Designing a minibinder against a Nuf2 domain protein

The target is the kinetochore protein Nuf2 N-terminal domain-containing protein of Rubroshorea leprosula.

Target sequence: MSKFEYPILSRADIIIILKQSQIAEVKEGDLKNPNPDFVADLYTRLLIHLDALHEYASLILSVESAKSVEKEYKGLKAKLSDGAVQDKSLEPKLVERQGKVEQLDKLRSQLEKERDLKFEESTKEFNNVKMEVESKRRNLEARQKKVEDVVAEVDAITSKMNMVKESGGVKVQELVGRCEEIDQQV

Starting binder: SKEELKKILKKLLAILFGLKNEFIAQKNEEISSDSKDENKEIKIEILEEFIEMADIAIKMVEEKLKKL

Structure prediction before any mutation:
Amino acid sequence: MSKFEYPILSRADIIIILKQSQIAEVKEGDLKNPNPDFVADLYTRLLIHLDALHEYASLILSVESAKSVEKEYKGLKAKLSDGAVQDKSLEPKLVERQGKVEQLDKLRSQLEKERDLKFEESTKEFNNVKMEVESKRRNLEARQKKVEDVVAEVDAITSKMNMVKESGGVKVQELVGRCEEIDQQV
Amino acid sequence: SKEELKKILKKLLAILFGLKNEFIAQKNEEISSDSKDENKEIKIEILEEFIEMADIAIKMVEEKLKKL
């Protein structure tokens, strides 16, 4: 059960934040009567913005991991220098600590490779998301085209029906008038 | 900083929930309408797609936020 609360944003709040964040300039009408092209573009812009933040997040995780190893390495290196100044009986301890420094340097190198792999994976992940959003955009565009075609057909049929009704109404009034004339002759 | 990134990610979530809530409100208004519009079901389907896209984006932002 989450206690995190997101602020409730009005249409105007969304527009202001999108502009202030330099993600998009959006008008209230665009949100009130959204079309698929606009929505796909807006979500694409949001995901591009997220991709930039994704690279920062991956870097932060890599840096936090490397900080722990680097701090231990520097501590051991300082102790090794102090130990080397004291006396010759420290030579076996120097060899042991030098081995630990080499192990930590090897771990740092491995962590740097892992960081590089995470950047590569993040790039692939962004491209996959971008491709997925583009696929959804094309699907929505096809659905909008289908909707537009149906609306145009409905409008054409409605116009024909109204023209028939108007013609029929005039014809009915002419016939009623003719019937009334006949009734009066008789 | 890490705190600034978290703040920006939470702002993106607020935007995405705002968009989702806007499209849900429009969907509910369309469902409640007495309109005889033949496009009613298609309009609802399009709004449902917009909501689904928001949910996909929200999940992605939440996953990145958890990794921080």
């Amino acid at each position: 059960m989450s206690k995190f609360e997101y602020p409730i944003l009005s249409r105007a709040d969304i527009i202001i934040i999108l502009k202030q964040s330099q993600i998009a300039e959006v008008k209230e009408g665009d949100l009130k009567n959204p079309n698929p092209d606009f929505v796909a573009d807006l979500y694409t812009r949001l995901l591009i913005h997220l991709d930039a933040l994704h690279e920062y997040a991956s870097l932060i995780l890599s840096v936090e991991s490397a900080k722990s190893v680097e701090k231990e390495y520097k501590g051991l290196k300082a102790k090794l220098s102090d130990g080397a100044v004291q006396d010759k009986s420290l030579e076996p301890k120097l060899v042991e600590r030098q081995g630990k420094v080499e192990q930590l340097d090897k771990l740092r190198s491995q962590l740097e490779k892992e960081r590089d792999l995470k950047f590569e994976e993040s790039t692939k992940e962004f491209n996959n998301v971008k491709m997925e959003v583009e696929s959804k955009r094309r699907n929505l565009e096809a659905r909008q085209k289908k909707v537009e075609d149906v609306v145009a057909e409905v409008d054409a049929i409605t116009s024909k029906m109204n023209m028939v009704k108007e013609s029929g109404g005039v014809k009915v009034q002419e016939l009623v008038g003719r019937c009334e004339e006949i009734d009066q002759q008789v | 900083s890490k705190e600034e990134l978290k703040k920006i990610l939470k702002k993106l979530l607020a935007i995405l929930f705002g968009l989702k809530n806007e499209f849900i409100a429009q969907k509910n208004e369309e469902i409640s309408s007495d309109s005889k519009d033949e496009n009613k079901e298609i309009k609802i389907e399009i709004l449902e797609e917009f909501i689904e896209m928001a949910d996909i984006a929200i999940k992605m932002v939440e996953e990145k936020l958890k990794k921080l």

The starting design has 68 residues and two helices. The first helix lays L12, I15, L16 and L19 against a nonpolar surface that includes target I17, L42, L46 and L50, while binder E22 forms a salt bridge with target R11. The second sets F50, M53 and A54 around target Y43. All structures and effects here are computed, not measured, and come from predictions of how the chains fit together. Each variant is built on the best design so far, the incumbent, and compared with it.

1. E38K and F50Y alter the second helix. Binder E38 has no steady contact, while F50 rests on target P34, P36 and V39. With both introduced, predicted affinity holds steady, and the incumbent stays. K38 grazes target V154, and Y50 keeps the packing while adding a hydrogen bond to the target P34 backbone. That bond may only repay the cost of taking a hydroxyl out of water.

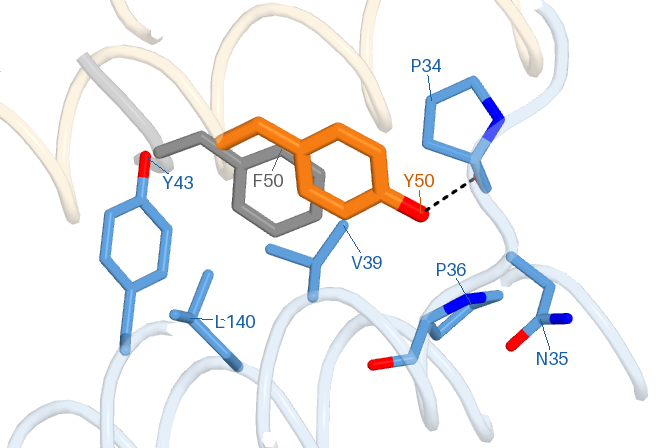
F50Y near target P34, P36, V39 and Y43, with the old side chain gray, the new one orange and target residues blue. Throughout, dashed lines are the polar contacts of just the one model drawn; only those that persist from model to model count as bonds in the text.

2. N39F replaces a second-helix residue with no steady partner, and M53Y one that leans on target Y43. Predicted affinity class for the pair: compromised, so both are dropped. F39 reaches target R143, Q144 and V147, and Y53 adds target V133. These extra contacts do not explain the loss, and neither replacement can be blamed alone.

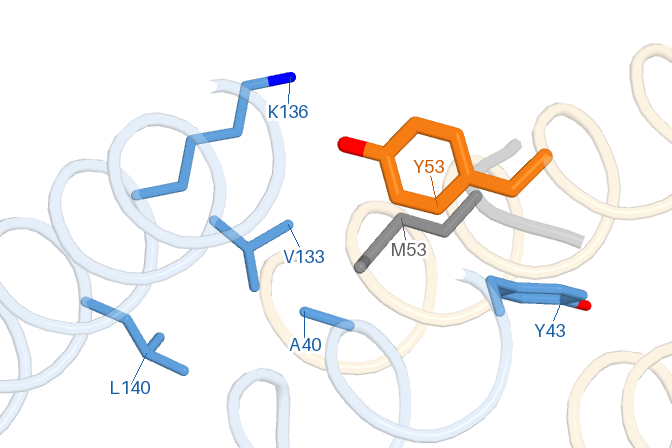
M53Y beside target Y43 and V133.

3. A54I enlarges a residue sitting against target Y43, and L68F changes the binder's last residue, which brushes target A57. For this variant, the modelled strength of binding shrinks, and the incumbent stands. F68 settles on target A57, but I54 only skims target Y43. That tyrosine also loses binder L16 and shifts its hydrogen bond from the backbone of binder F50 to that of M53. A branched side chain may crowd it, though A54I is not isolated.

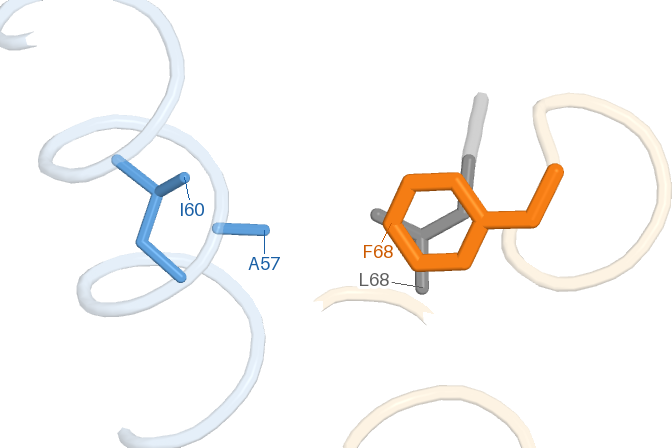
L68F next to target A57 and I60.

4. Q26Y replaces a first-helix glutamine that hydrogen-bonds to the backbone of target L31 and K32. With it introduced, computed affinity falls, and the replacement is discarded. Y26 packs against target L31, K32 and P34 and bonds to target R11, but keeps only the L31 backbone bond. Binder L19 also leaves target I14. A slim amide probably fits this backbone better than a ring.

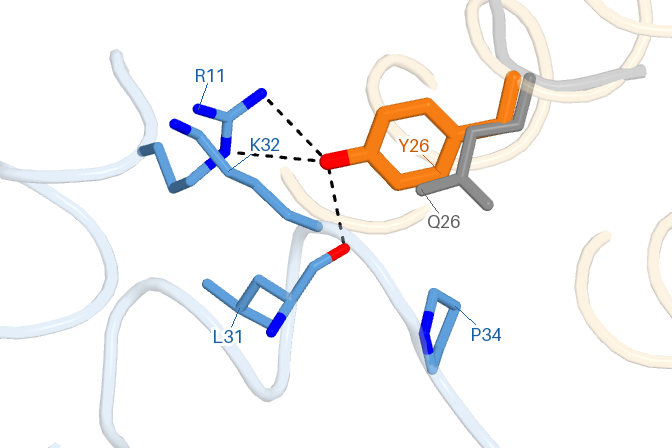
Q26Y among target R11, L31, K32 and P34.

5. I15V, F50I and A54I touch both helices. Binder I15 nestles against target I17, L18 and L46, F50 covers target P34, P36 and V39, and A54 meets target Y43. Predicted affinity class: severely compromised, and none is kept. No reliable bound structure emerges, so new contacts cannot be read. Shrinking two packed side chains while enlarging a third plausibly spoils the fit.

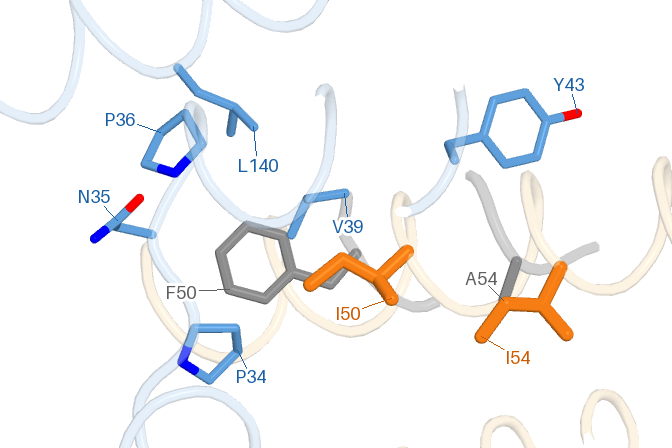
F50I and A54I by target P34, P36, V39 and Y43.

6. I15E alone puts an acid in place of the isoleucine against target I17, L18 and L46. The expected strength of binding shrinks sharply, and I15 stays. The complex cannot be placed with confidence. The likely reason is the cost of burying a charge among hydrocarbon side chains.

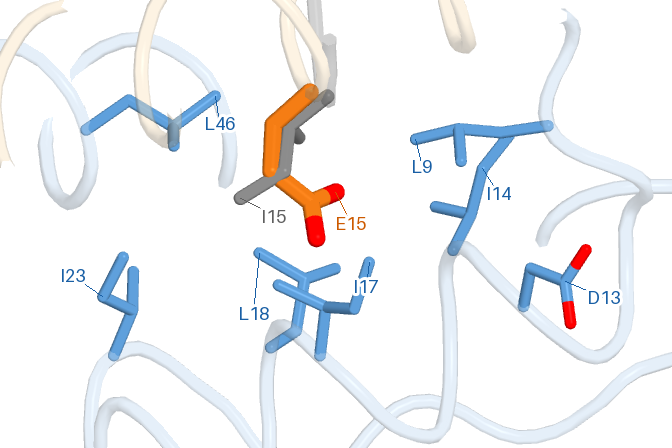
I15E with target I14, I17, L18 and L46.

7. K10R exchanges basic residues in the first helix, where the lysine lies against target F4. With arginine introduced, predicted affinity is about the same, so the incumbent remains. R10 lies on target F4 too, suggesting that either long, positive side chain serves.

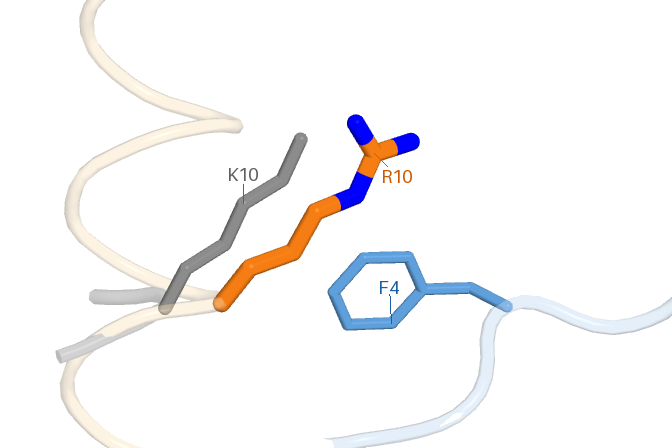
K10R alongside target F4.

8. F50W enlarges the ring on target P34, P36 and V39. Computed affinity class: improved, and this variant becomes the incumbent. W50 keeps those partners and its backbone bond to target Y43, and adds target N35 and V133. Binder F23 gains target Y43, although binder K11, L16 and L19 each give up a contact. The broad indole probably fills this site better than phenylalanine or tyrosine, bridging stretches far apart in the target's sequence.

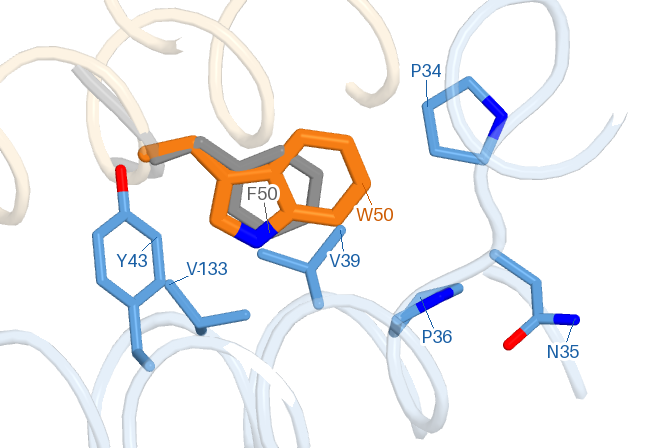
F50W amid target P34, N35, P36, V39, Y43 and V133, with the old binder laid onto the new pose.

9. I8L, L9V and F17I all lie in the first helix. Binder I8 and L9 press on target L53, while F17 has no steady contact in this incumbent. For this variant, the predicted strength of binding persists, and nothing is carried forward. L8 holds target L53, V9 nearly loses it, and I17 meets target F4 and Y6. Binder E45 loses a salt bridge to target K136. Gains and losses may cancel.

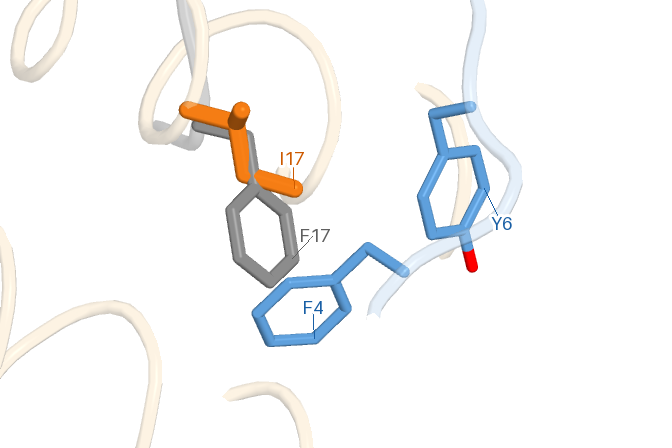
F17I near target F4 and Y6.

10. A14L, E62Q and K67S replace residues that make only glancing contact: A14 with target Y6 and L9, E62 with target K3, and K67 with target R115. With these introduced, modelled affinity holds steady, leaving the incumbent in place. L14 packs against target Y6, P7 and I17, Q62 has no steady partner, and S67 brushes target L61. Binder E49 and E52 leave target V129, perhaps offsetting the new packing.

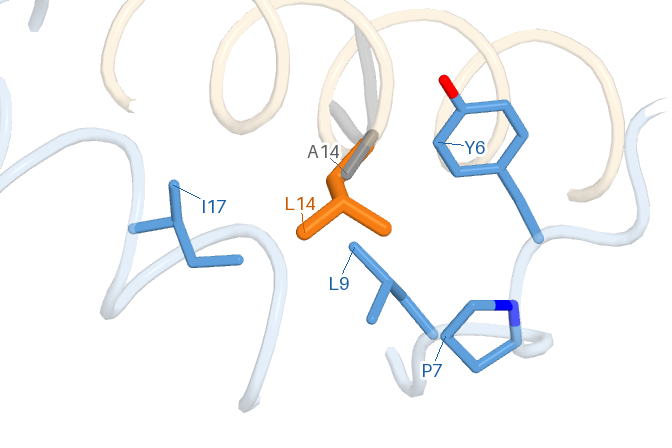
A14L beside target Y6, P7, L9 and I17.

11. F23Y, Q26K and E62M come together. Binder F23 rests on target V39 and Y43, Q26 bonds to the target L31 and K32 backbone, and E62 grazes target K3. Predicted affinity class: heavily compromised, so all are dropped. Y23 loses target V39, K26 trades the target L31 bond for one to target N33, and M62 just reaches target F4. A hydroxyl in a nonpolar spot or the loss of the amide could be responsible.

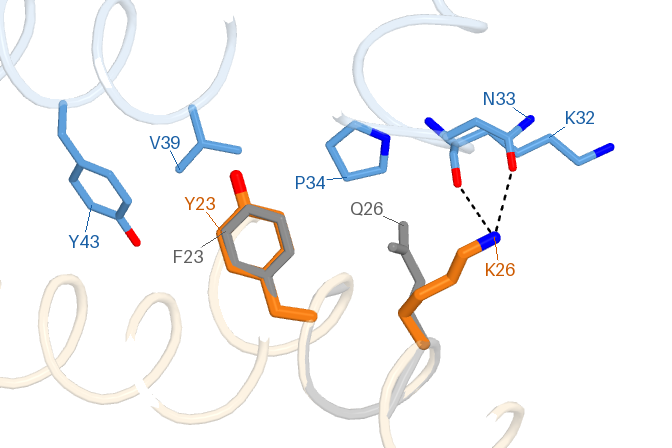
F23Y and Q26K near target K32, N33, P34, V39 and Y43, with the old binder laid onto the new pose.

12. A57L and K64Q alter the second helix. Binder A57 has no steady contact, while K64 lies against target L50 and H54 and hydrogen-bonds to the histidine. For this variant, the computed strength of binding grows, making it the new incumbent. L57 spans target Y43 and F126, and Q64 keeps the histidine bond while touching target A57. Leucine plausibly fills a gap between the aromatic rings, but the two replacements share the credit.

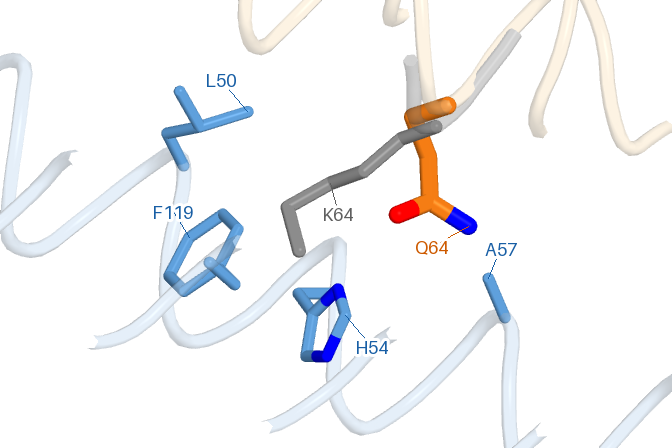
K64Q with target L50, H54, A57 and F119.

13. L19Y, F23L and E49R span both helices. Binder L19 contacts target L42, F23 contacts target V39 and Y43, and E49 lies against target E132 and V133 and forms a salt bridge with target K136. With the three introduced, predicted affinity falls steeply, and the incumbent stays. Y19 adds target L31 and Y43, but L23 hardly reaches target Y43 and R49 has no steady contact. The lost aromatic packing and salt bridge may both contribute.

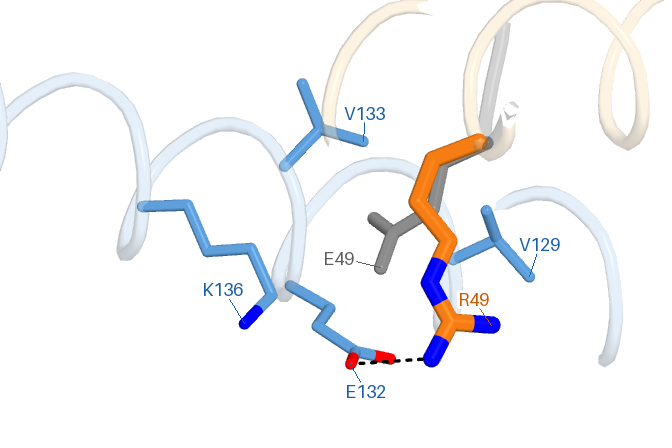
E49R near target V129, E132, V133 and K136.

14. K2R, I8M and K10R are conservative changes in the first helix. Binder K2 forms a salt bridge with target E64, I8 sits on target L53, and K10 on target F4. Expected affinity class: improved, and all three enter the incumbent. R2 and M8 keep the same partners, R10 has no steady one, and binder E52 regains target V129. The contacts say little about why. K10R alone was neutral earlier, which hints at the other two without proving it.

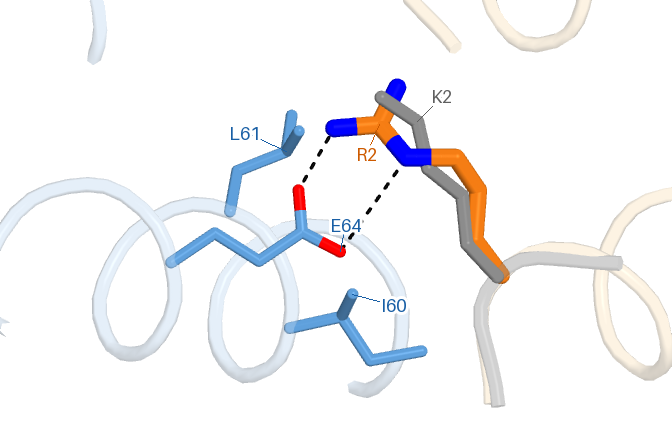
K2R by target I60, L61 and E64.

15. L5V, K11N and A14L also change the first helix. Binder L5 packs against target L53, Y56, A57 and I60, K11 skims target I17 and S21, and A14 skims target L9. For this variant, the predicted strength of binding persists, and the incumbent is retained. V5 keeps only target Y56, N11 meets target I17, and L14 again covers target Y6, P7 and I17. Packing gained at one site may balance packing lost at another.

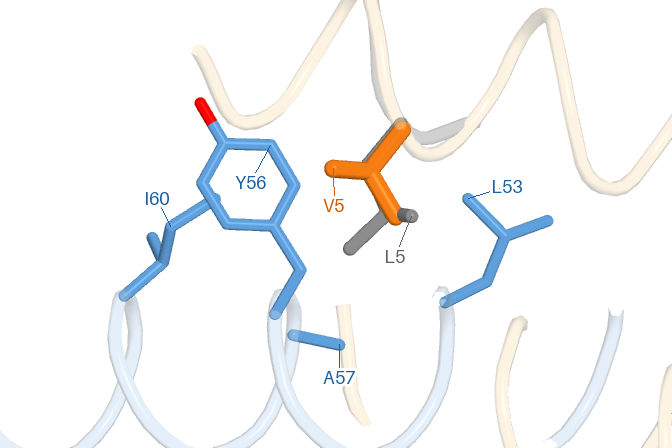
L5V beside target L53, Y56, A57 and I60.

The best design is variant 14, carrying K2R, I8M, K10R, F50W, A57L and K64Q. Its interface is modelled with confidence, and it is predicted to bind far better than the start.

Final binder: SREELKKMLRKLLAILFGLKNEFIAQKNEEISSDSKDENKEIKIEILEEWIEMADILIKMVEEQLKKL

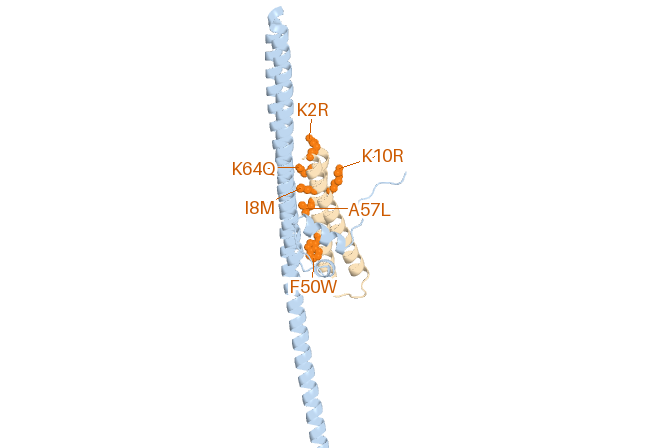
The final complex, with the target pale blue, the binder pale orange and side chains that differ from the start as orange spheres.

For this target, the predictions favor a nonpolar face on both binder helices. On the first, that means aliphatic side chains at 5, 8, 9 and 12 around target L50 and L53, isoleucine at 15 against target I17 and L18, leucine at 19 on target L42, and phenylalanine at 23 on target V39 and Y43. On the second, tryptophan at 50 is the clearest single gain, while M53, a small A54 and L57 surround target Y43.

The favored design also has polar partners: binder Q26 for the target L31 and K32 backbone, binder Q64 for target H54, and salt bridges from binder R2, E22, E49 and E63 to target E64, R11, K136 and K118, respectively.

The predictions argue most directly against an acid at binder position 15 and tyrosine at 26. Less certainly, since these came in combinations, they disfavor isoleucine at 54, replacing F23 and reversing the charge at 49. Added contacts alone are a poor guide, as several variants gain them with no predicted benefit.